Substitutions in a minibinder against the RNase III domain of rice Dicer homolog 1

A binder at this site must cover a long, largely hydrophobic helical surface while accommodating the charged side chains and loops along its edges. The target was the RNase III domain of endoribonuclease Dicer homolog 1 from Oryza sativa subsp. japonica, and the binder was a helical protein of 70 residues. All structures and outcomes were computed rather than measured.

Target sequence: FDTLKGVLGIEFQNKGLLVEAITHASRPSSGVSCYQRLEFVGDAVLDHLITRHLFFTYTDLPPGRLTDLRAAAVNNENFARVAVKHKLHVHLRHGSSALETQIREFVKDVQEELLKPGFNSFGLGDCKAPKVLGDIVESIAGAIFLDSG

Starting binder: QTLDELVDELKEIVNSPDANSEEGREEAEEAQDKILEQAEKDGKDVKEVEINIFALLFRYRFLAYFLLFQ

Folding the sequences together gives this model.
């Protein structure tokens, strides 16, 4: 958790929120909820933040183009690559060997994507992302939002 | 300069320690303009290239978006 706090640059007031945000439903724990409710909050939080960023940054773009840009950011494929880029996936708490395999394969595929030169490695790529990796980007955003009040 | 080379330059700029400085953001904007200009010359779909540039920038700048709530 200290490494994850370092990556995020945030000192949580309620550290339980951070633990919840990275806990998958496959990990039964009587004292810790899974990330699904935080993901629900985080979806709205990220959508709002990205919309606000686009509105104030791209003042000359029509709404249709802003919608296209938002869709490129707010999707599981892009969020999952954010998770791998910032190594959020290494902190995921789960109890599923099948999920571990899916994550390992995706991380390997993303690494191969990054080795391709230039334009072809640039977009979202062909690799199918495990849903959980996009989910924890949203759930961590939800946890940060609720902790900051 | 090829489209691939221009994209690699953008990747280097956004991955640098100075990426979020005023100078780094200006360099990234200049690199984006070169990519879009070259993509048009190469007959690529410029709107699709713009979308891909934004997705790349978002992935590298994600933490800055979170810090707005602190």
């Amino acid at each position: 958790f200290d490494t994850l706090k370092g990556v995020l640059g945030i000192e949580f007031q309620n550290k339980g929120l951070l633990v919840e945000a990275i806990t998958h439903a496959s990990r039964p724990s009587s004292g810790v909820s899974c990330y699904q409710r935080l993901e629900f909050v985080g979806d709205a939080v990220l959508d709002h933040l990205i919309t606000r960023h686009l509105f104030f940054t791209y003042t000359d773009l029509p709404p249709g183009r802003l919608t296209d840009l938002r869709a490129a950011a707010v999707n599981n494929e892009n969020f999952a690559r954010v998770a791998v880029k910032h190594k959020l996936h290494v902190h995921l708490r789960h109890g599923s060997s099948a999920l571990e395999t899916q994550i390992r394969e995706f991380v390997k595929d993303v690494q191969e994507e990054l080795l391709k030169p230039g334009f072809n490695s640039f977009g979202l790529g062909d690799c199918k992302a495990p849903k959980v990796l996009g989910d924890i980007v949203e759930s961590i955003a939800g946890a940060i939002f609720l902790d900051s009040g | 300069q090829t489209l691939d080379e221009l994209v690699d330059e953008l990747k280097e700029i956004v991955n640098s320690p100075d990426a979020n400085s005023e100078e780094g953001r200006e360099e990234a904007e200049e690199a984006q303009d070169k990519i879009l200009e070259q993509a048009e010359k190469d007959g690529k779909d410029v709107k699709e290239v713009e979308i891909n540039i934004f997705a790349l920038l978002f992935r590298y700048r994600f933490l800055a978006y979170f810090l707005l709530f602190q």

A script made each variant from the incumbent, the best design so far. Substitutions always refer to the binder and were carried forward only where stated.

The first variant was Asp4Ser/Phe62Gln/Phe69Tyr. Binder Asp4 had hydrogen-bonded to the backbone of target Phe119, Phe62 had touched target Leu46, Val82 and Val137, and Phe69 had touched target Val45, Leu49 and Phe145. Predicted affinity fell. No reliable pose emerged, although adding polarity at two hydrophobic patches was a plausible cause.

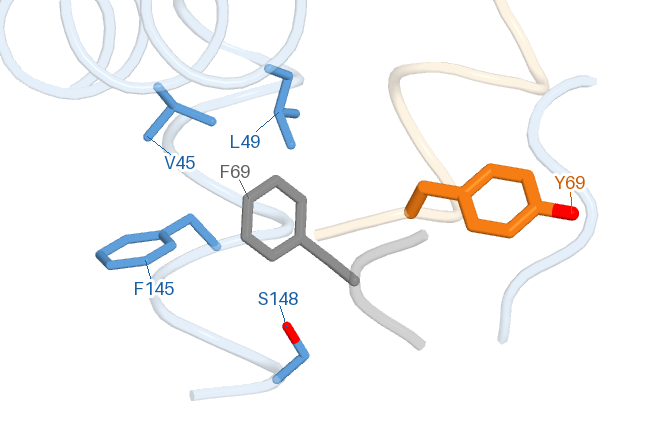
Phe69Tyr near target Val45, Leu49 and Phe145, with the old side chain gray, the new one orange and target residues blue. In every panel, a dashed line is a polar contact in that particular model; the text counts only contacts that most of the models share.

Glu50Asp/Leu63Asp/Phe69His changed a salt-bridge partner of target Arg65, a leucine against target Val7, Leu8 and His86, and the ring against target Leu49. This binder was predicted to stick less well than the incumbent. The salt bridge survived, but binder Asp63 and His69 made no stable contacts, suggesting that their sites preferred nonpolar side chains.

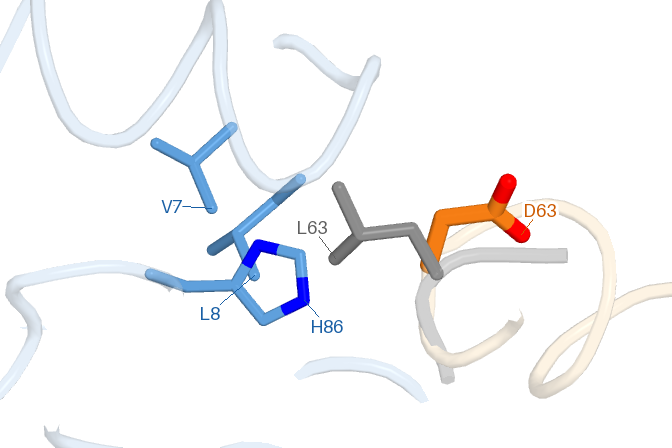
Leu63Asp with target Val7, Leu8 and His86.

Val49Ile/Glu50Ser/Leu56Pro replaced residues contacting target Phe119, Arg65 and Phe122, respectively. According to the model, binding decreased sharply. The binder could not be placed reliably. Proline may have disrupted the third helix, and serine could not supply the salt bridge.

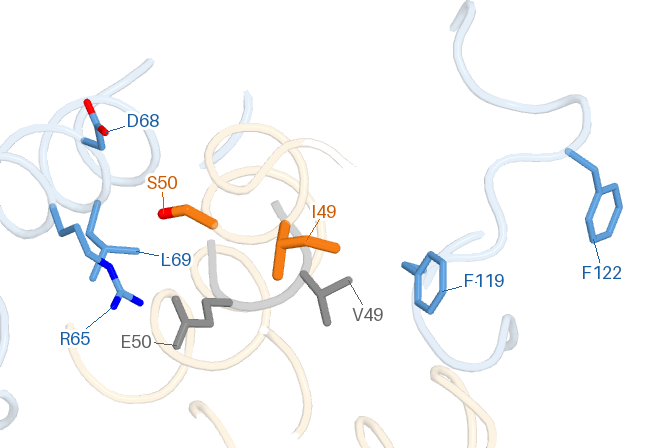
Glu50Ser and Val49Ile with target Arg65, Phe119 and Phe122.

Val7Ile/Gln70His altered a valine against target Gly118, Phe119 and Phe122 and the terminal glutamine against target Ile10. Modelled association seemed to hold. The isoleucine lost target Phe122 and the histidine moved to target Ile144, apparently at little net cost.

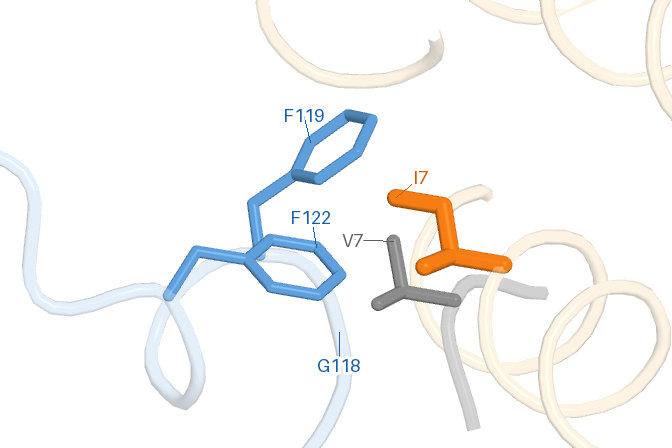
Val7Ile with target Gly118, Phe119 and Phe122.

In Glu29Gln/Arg59Gln/Phe69Leu, the glutamate had lacked a steady partner, the arginine had hydrogen-bonded to target Asn78 while lying close to target Arg81, and the phenylalanine had covered target Val45, Leu49 and Phe145. The complex was predicted to be tighter, and this variant became the incumbent. Binder Gln59 kept the bond to target Asn78 without the like-charge pairing, while Leu69 reached target Ala141 and Ile144 and hydrogen-bonded through its backbone to target Ser148. Reduced repulsion or better nonpolar fit could each have contributed.

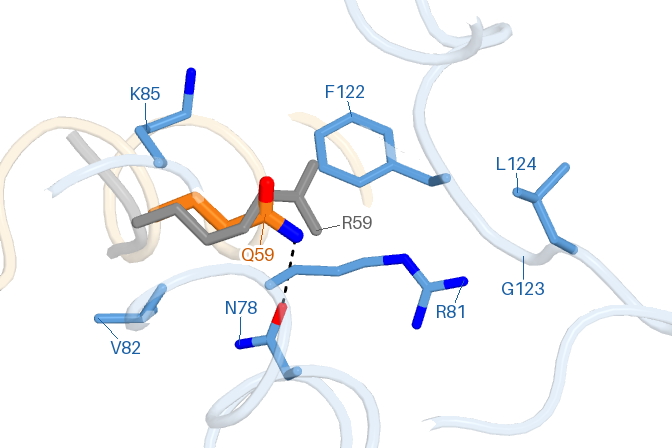
Arg59Gln with target Asn78, Arg81, Val82 and Lys85.

Phe58Leu/Phe62Arg/Leu63Val changed a ring among target Ile50, Ala73, Asn78, Phe79 and Val82, a second ring by target Leu46 and Val137, and a leucine by target Val7 and His86. The loss in predicted affinity was large. Binder Leu58 retained only target Ala73, Arg62 merely grazed target His86, and Val63 met target Leu8 and His86. The central hydrophobic surface was probably left poorly filled.

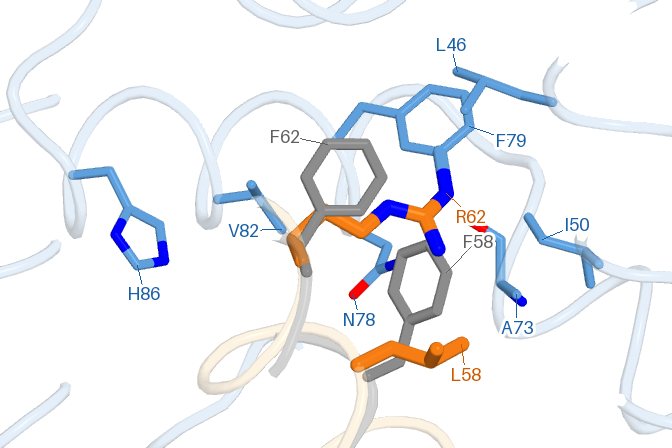
Phe58Leu and Phe62Arg with target Leu46, Ala73, Phe79 and Val82.

Ile35Gln/Tyr65Ile/Leu67Trp replaced a second-helix residue that only brushed target Phe119, a tyrosine on target Leu49, Ile50 and His53, and a leucine on target Ile10. The binder was expected to stick far worse than the incumbent. Its Ile65 lost target Ile50, while Trp67 added a hydrogen bond to the backbone of target Leu8. These modest changes did not explain so large a decline; Gln35 may have disturbed the binder's own core.

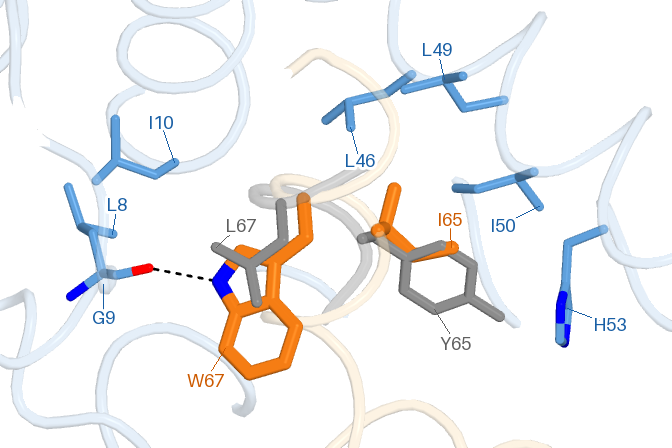
Tyr65Ile and Leu67Trp with target Leu8, Ile10, Leu49 and His53.

Ile51Trp/Phe54Ile altered two residues on target Leu69, the phenylalanine also spanning target His53, Leu54, Tyr58 and Ala73. The model indicated decreased binding. Binder Trp51 lay against target Ala71 and Ala72, and Ile54 against target Tyr58, Leu69 and Ala72. The new bulk apparently did not make up for the lost ring's reach.

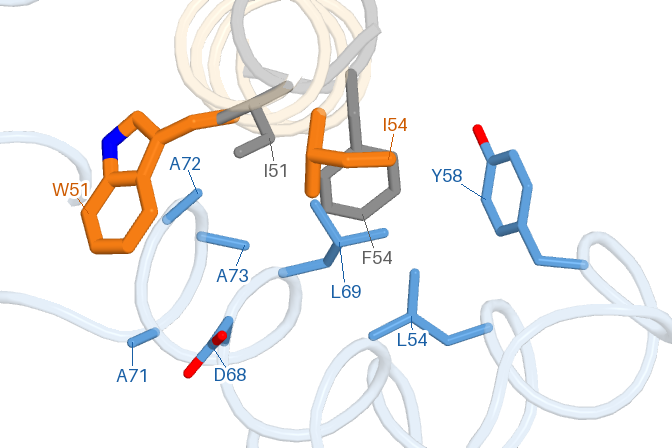
Phe54Ile and Ile51Trp with target Tyr58, Leu69, Ala71 and Ala72.

Leu67Ile/Gln70Leu changed two residues resting on target Ile10. Computed association seemed to deteriorate. Binder Ile67 had no persistent partner and Leu70 turned to target Ile144, so uncovering target Ile10 was a possible cause.

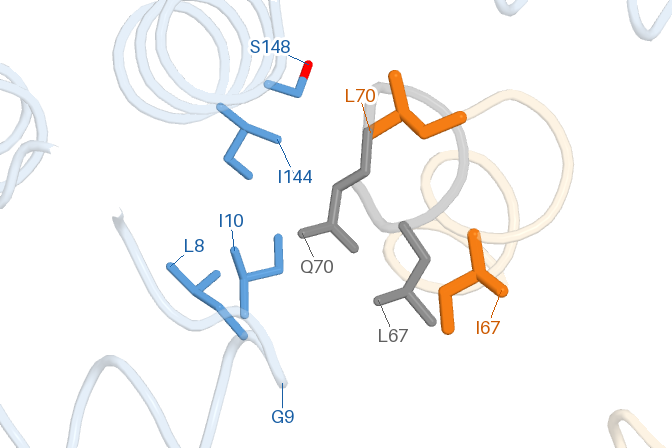
Gln70Leu and Leu67Ile with target Ile10 and Ile144.

Leu63Phe/Tyr65Arg/Leu67Pro replaced the residues on target Val7 and His86, on target Leu49, Ile50 and His53, and on target Ile10. The modelled complex was less tight than the incumbent's. Binder Phe63 met target Leu8, His86 and Leu88, Arg65 kept only target His53, now with a hydrogen bond, and Pro67 lost contact. Reduced nonpolar coverage and helix distortion were both plausible.

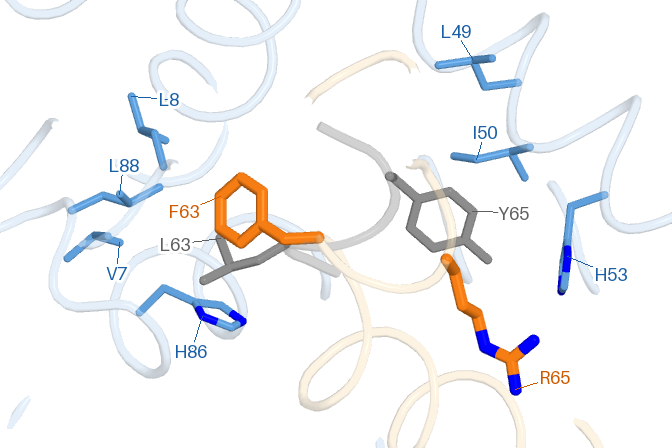
Leu63Phe and Tyr65Arg with target Leu8, His53, His86 and Leu88.

Asp4Ser/Ile53Thr/Phe54Ala altered two residues along the target loop from Pro117 to Phe119 and the ring beside target Tyr58 and Leu69. Predicted affinity dropped. Binder Thr53 still touched target Phe119, but Ser4 and Ala54 scarcely reached their partners, suggesting that they were too short.

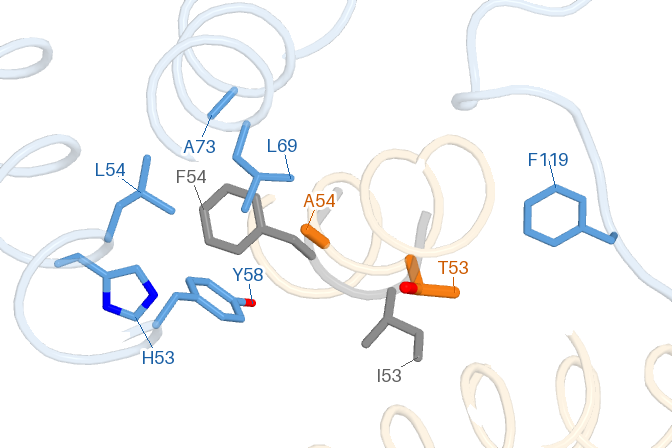
Phe54Ala and Ile53Thr with target Tyr58, Leu69 and Phe119.

Phe54Pro/Leu56Val/Gln70Asn changed that same ring, a leucine on target Phe119 and Phe122, and the glutamine on target Ile10. This binder was predicted to adhere far worse than the incumbent. Its pose was uncertain, as might follow from exchanging a well-packed ring for a helix-breaking proline.

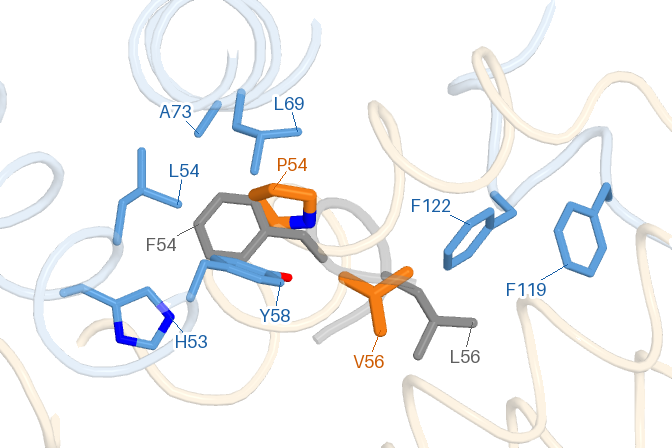
Phe54Pro and Leu56Val with target Tyr58, Leu69, Phe119 and Phe122.

Lys47Tyr/Leu63Asn/Gln70Phe replaced a lysine beside target Arg65, the leucine on target Val7 and His86, and the glutamine on target Ile10. In the model, binding weakened. Binder Tyr47 hydrogen-bonded to target Asp68, Asn63 bonded to the backbone of target Val7, and Phe70 covered target Leu49, Ile144 and Phe145. Lost nonpolar contact at binder position 63 or at target Ile10 may have outweighed these additions.

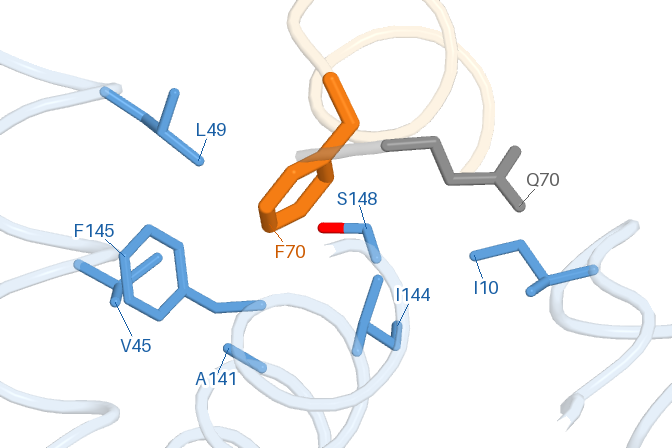
Gln70Phe with target Ile10, Leu49, Ile144 and Phe145.

Lys47Tyr/Gln59Phe/Phe62Ile changed the same lysine, the glutamine bonded to target Asn78, and the ring on target Leu46, Val82 and Val137. Predicted association appeared about unchanged. Binder Tyr47 again bonded to target Asp68, Phe59 traded its hydrogen bonds for wider packing that included target Arg81 and Leu114, and Ile62 touched target Phe79 and Val82. Gains and losses may have cancelled.

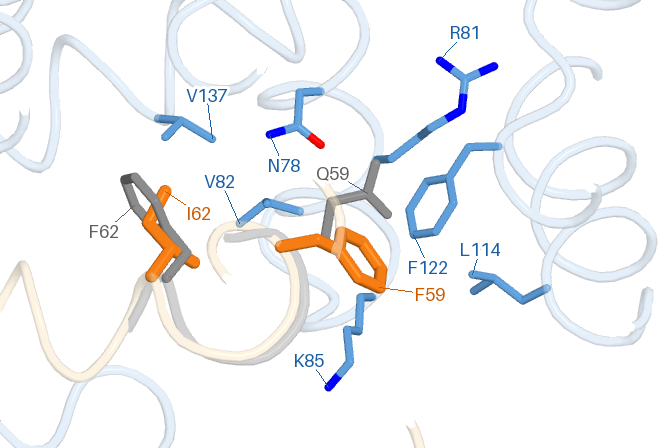
Gln59Phe and Phe62Ile with target Arg81, Val82, Leu114 and Val137.

Lys47Asp/Tyr65Phe altered the lysine by target Arg65 and the tyrosine on target Leu49, Ile50 and His53. The computed complex was about as tight as the incumbent's. Binder Asp47 formed a salt bridge with target Arg65 and Phe65 kept the tyrosine's partners. These contacts did not explain why better charge pairing brought no net gain.

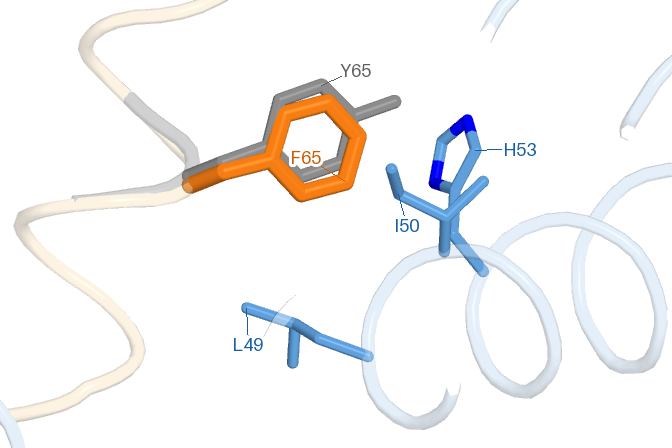
Tyr65Phe with target Leu49, Ile50 and His53.

Lys47Asp/Ile51Glu combined that charge reversal by target Arg65 with replacement of the isoleucine on target Leu69. Predicted affinity rose, and both substitutions were carried forward. Both carboxylates formed salt bridges with target Arg65, and binder Glu51 also lay against target Leu69, Ala72 and the like-charged Asp68. Since Lys47Asp had brought no gain alongside Tyr65Phe, the benefit probably depended on Glu51, alone or paired with Asp47.

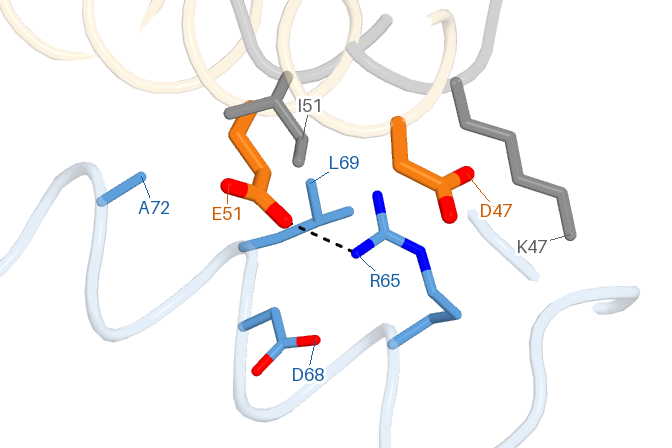
Ile51Glu and Lys47Asp with target Arg65, Asp68, Leu69 and Ala72.

Leu56Tyr/Tyr65Phe/Phe66Ile replaced residues on target Phe122, on target Ile50 and His53, and on target Ala141 and Ile144. This binder was predicted to stick better than the incumbent and succeeded it. The new side chains touched target Phe122, His53 and Ile144, respectively, while binder Asp4, Leu10 and Lys44 gained contacts with target Phe119 or Phe122. Better seating against that loop was possible, but no single substitution could be credited.

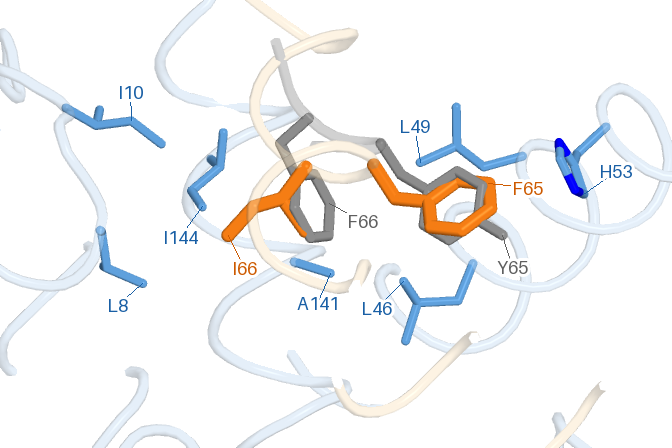
Phe66Ile and Tyr65Phe with target His53, Ala141 and Ile144.

Glu50Lys/Phe65Asn/Leu67His changed a glutamate paired with target Arg65, the ring on target His53 and the leucine on target Ile10. Modelled association seemed to weaken. Binder His67 hydrogen-bonded to the backbone of target Leu8, but Lys50 lost the salt bridge and Asn65 only skimmed target Leu49. Either loss could have been responsible.

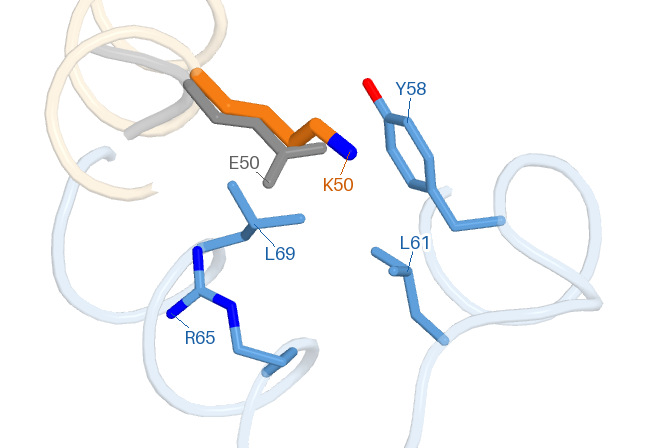
Glu50Lys with target Arg65 and Leu69.

Asp4Asn/Phe62Ile/Leu67Asn altered the aspartate on target Gly118 and Phe119, the ring on target Val82, His86 and Val137, and the leucine on target Ile10. The model showed reduced binding. Binder Asn4 preserved its contacts, Ile62 touched target Leu46 and Val82, and Asn67 made only glancing contacts. As Phe62Ile had been tolerated in another combination, the cost may have come from Asn67 or depended on context.

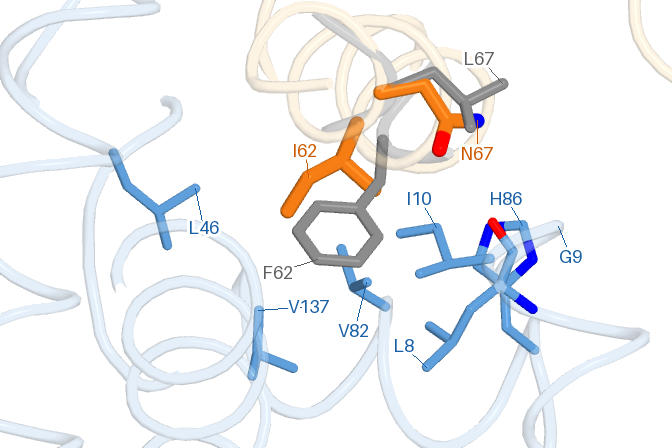
Phe62Ile and Leu67Asn with target Ile10, Leu46, Val82 and Val137.

The best design was Glu29Gln/Lys47Asp/Ile51Glu/Leu56Tyr/Arg59Gln/Tyr65Phe/Phe66Ile/Phe69Leu. It was predicted to bind far better than the starting binder, with a confidently modelled interface.

Final binder: QTLDELVDELKEIVNSPDANSEEGREEAQEAQDKILEQAEKDGKDVDEVEENIFAYLFQYRFLAFILLLQ

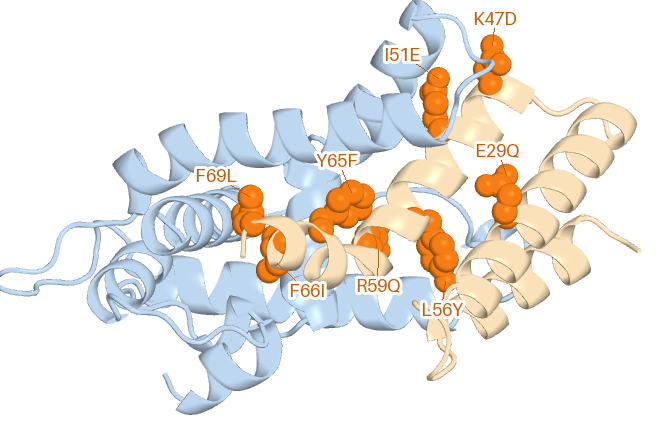
The final complex, with the target pale blue, the binder pale orange and side chains that differ from the start as orange spheres.

Overall, the predictions favored an unbroken third helix with a long nonpolar face. Binder Phe54 and Phe58 carried its centre against target Ile50, Leu69, Ala73 and Phe79, with Phe62 on target Val82 and Val137. Toward the binder's end, they favored an aromatic ring at position 65 and aliphatic side chains at 63, 66, 67 and 69. The first helix and binder Tyr56 held the target loop around Phe119 and Phe122. At the edges, the preferred design placed acidic residues at binder positions 47, 50 and 51 around target Arg65, and an uncharged residue at 59 beside target Arg81. Although substitutions were always assessed in groups, the predictions consistently disfavored variants with proline in the third helix, smaller side chains at 54 or 58, loss of the acid at 50, or strongly polar or charged residues at 62, 63, 65 or 67.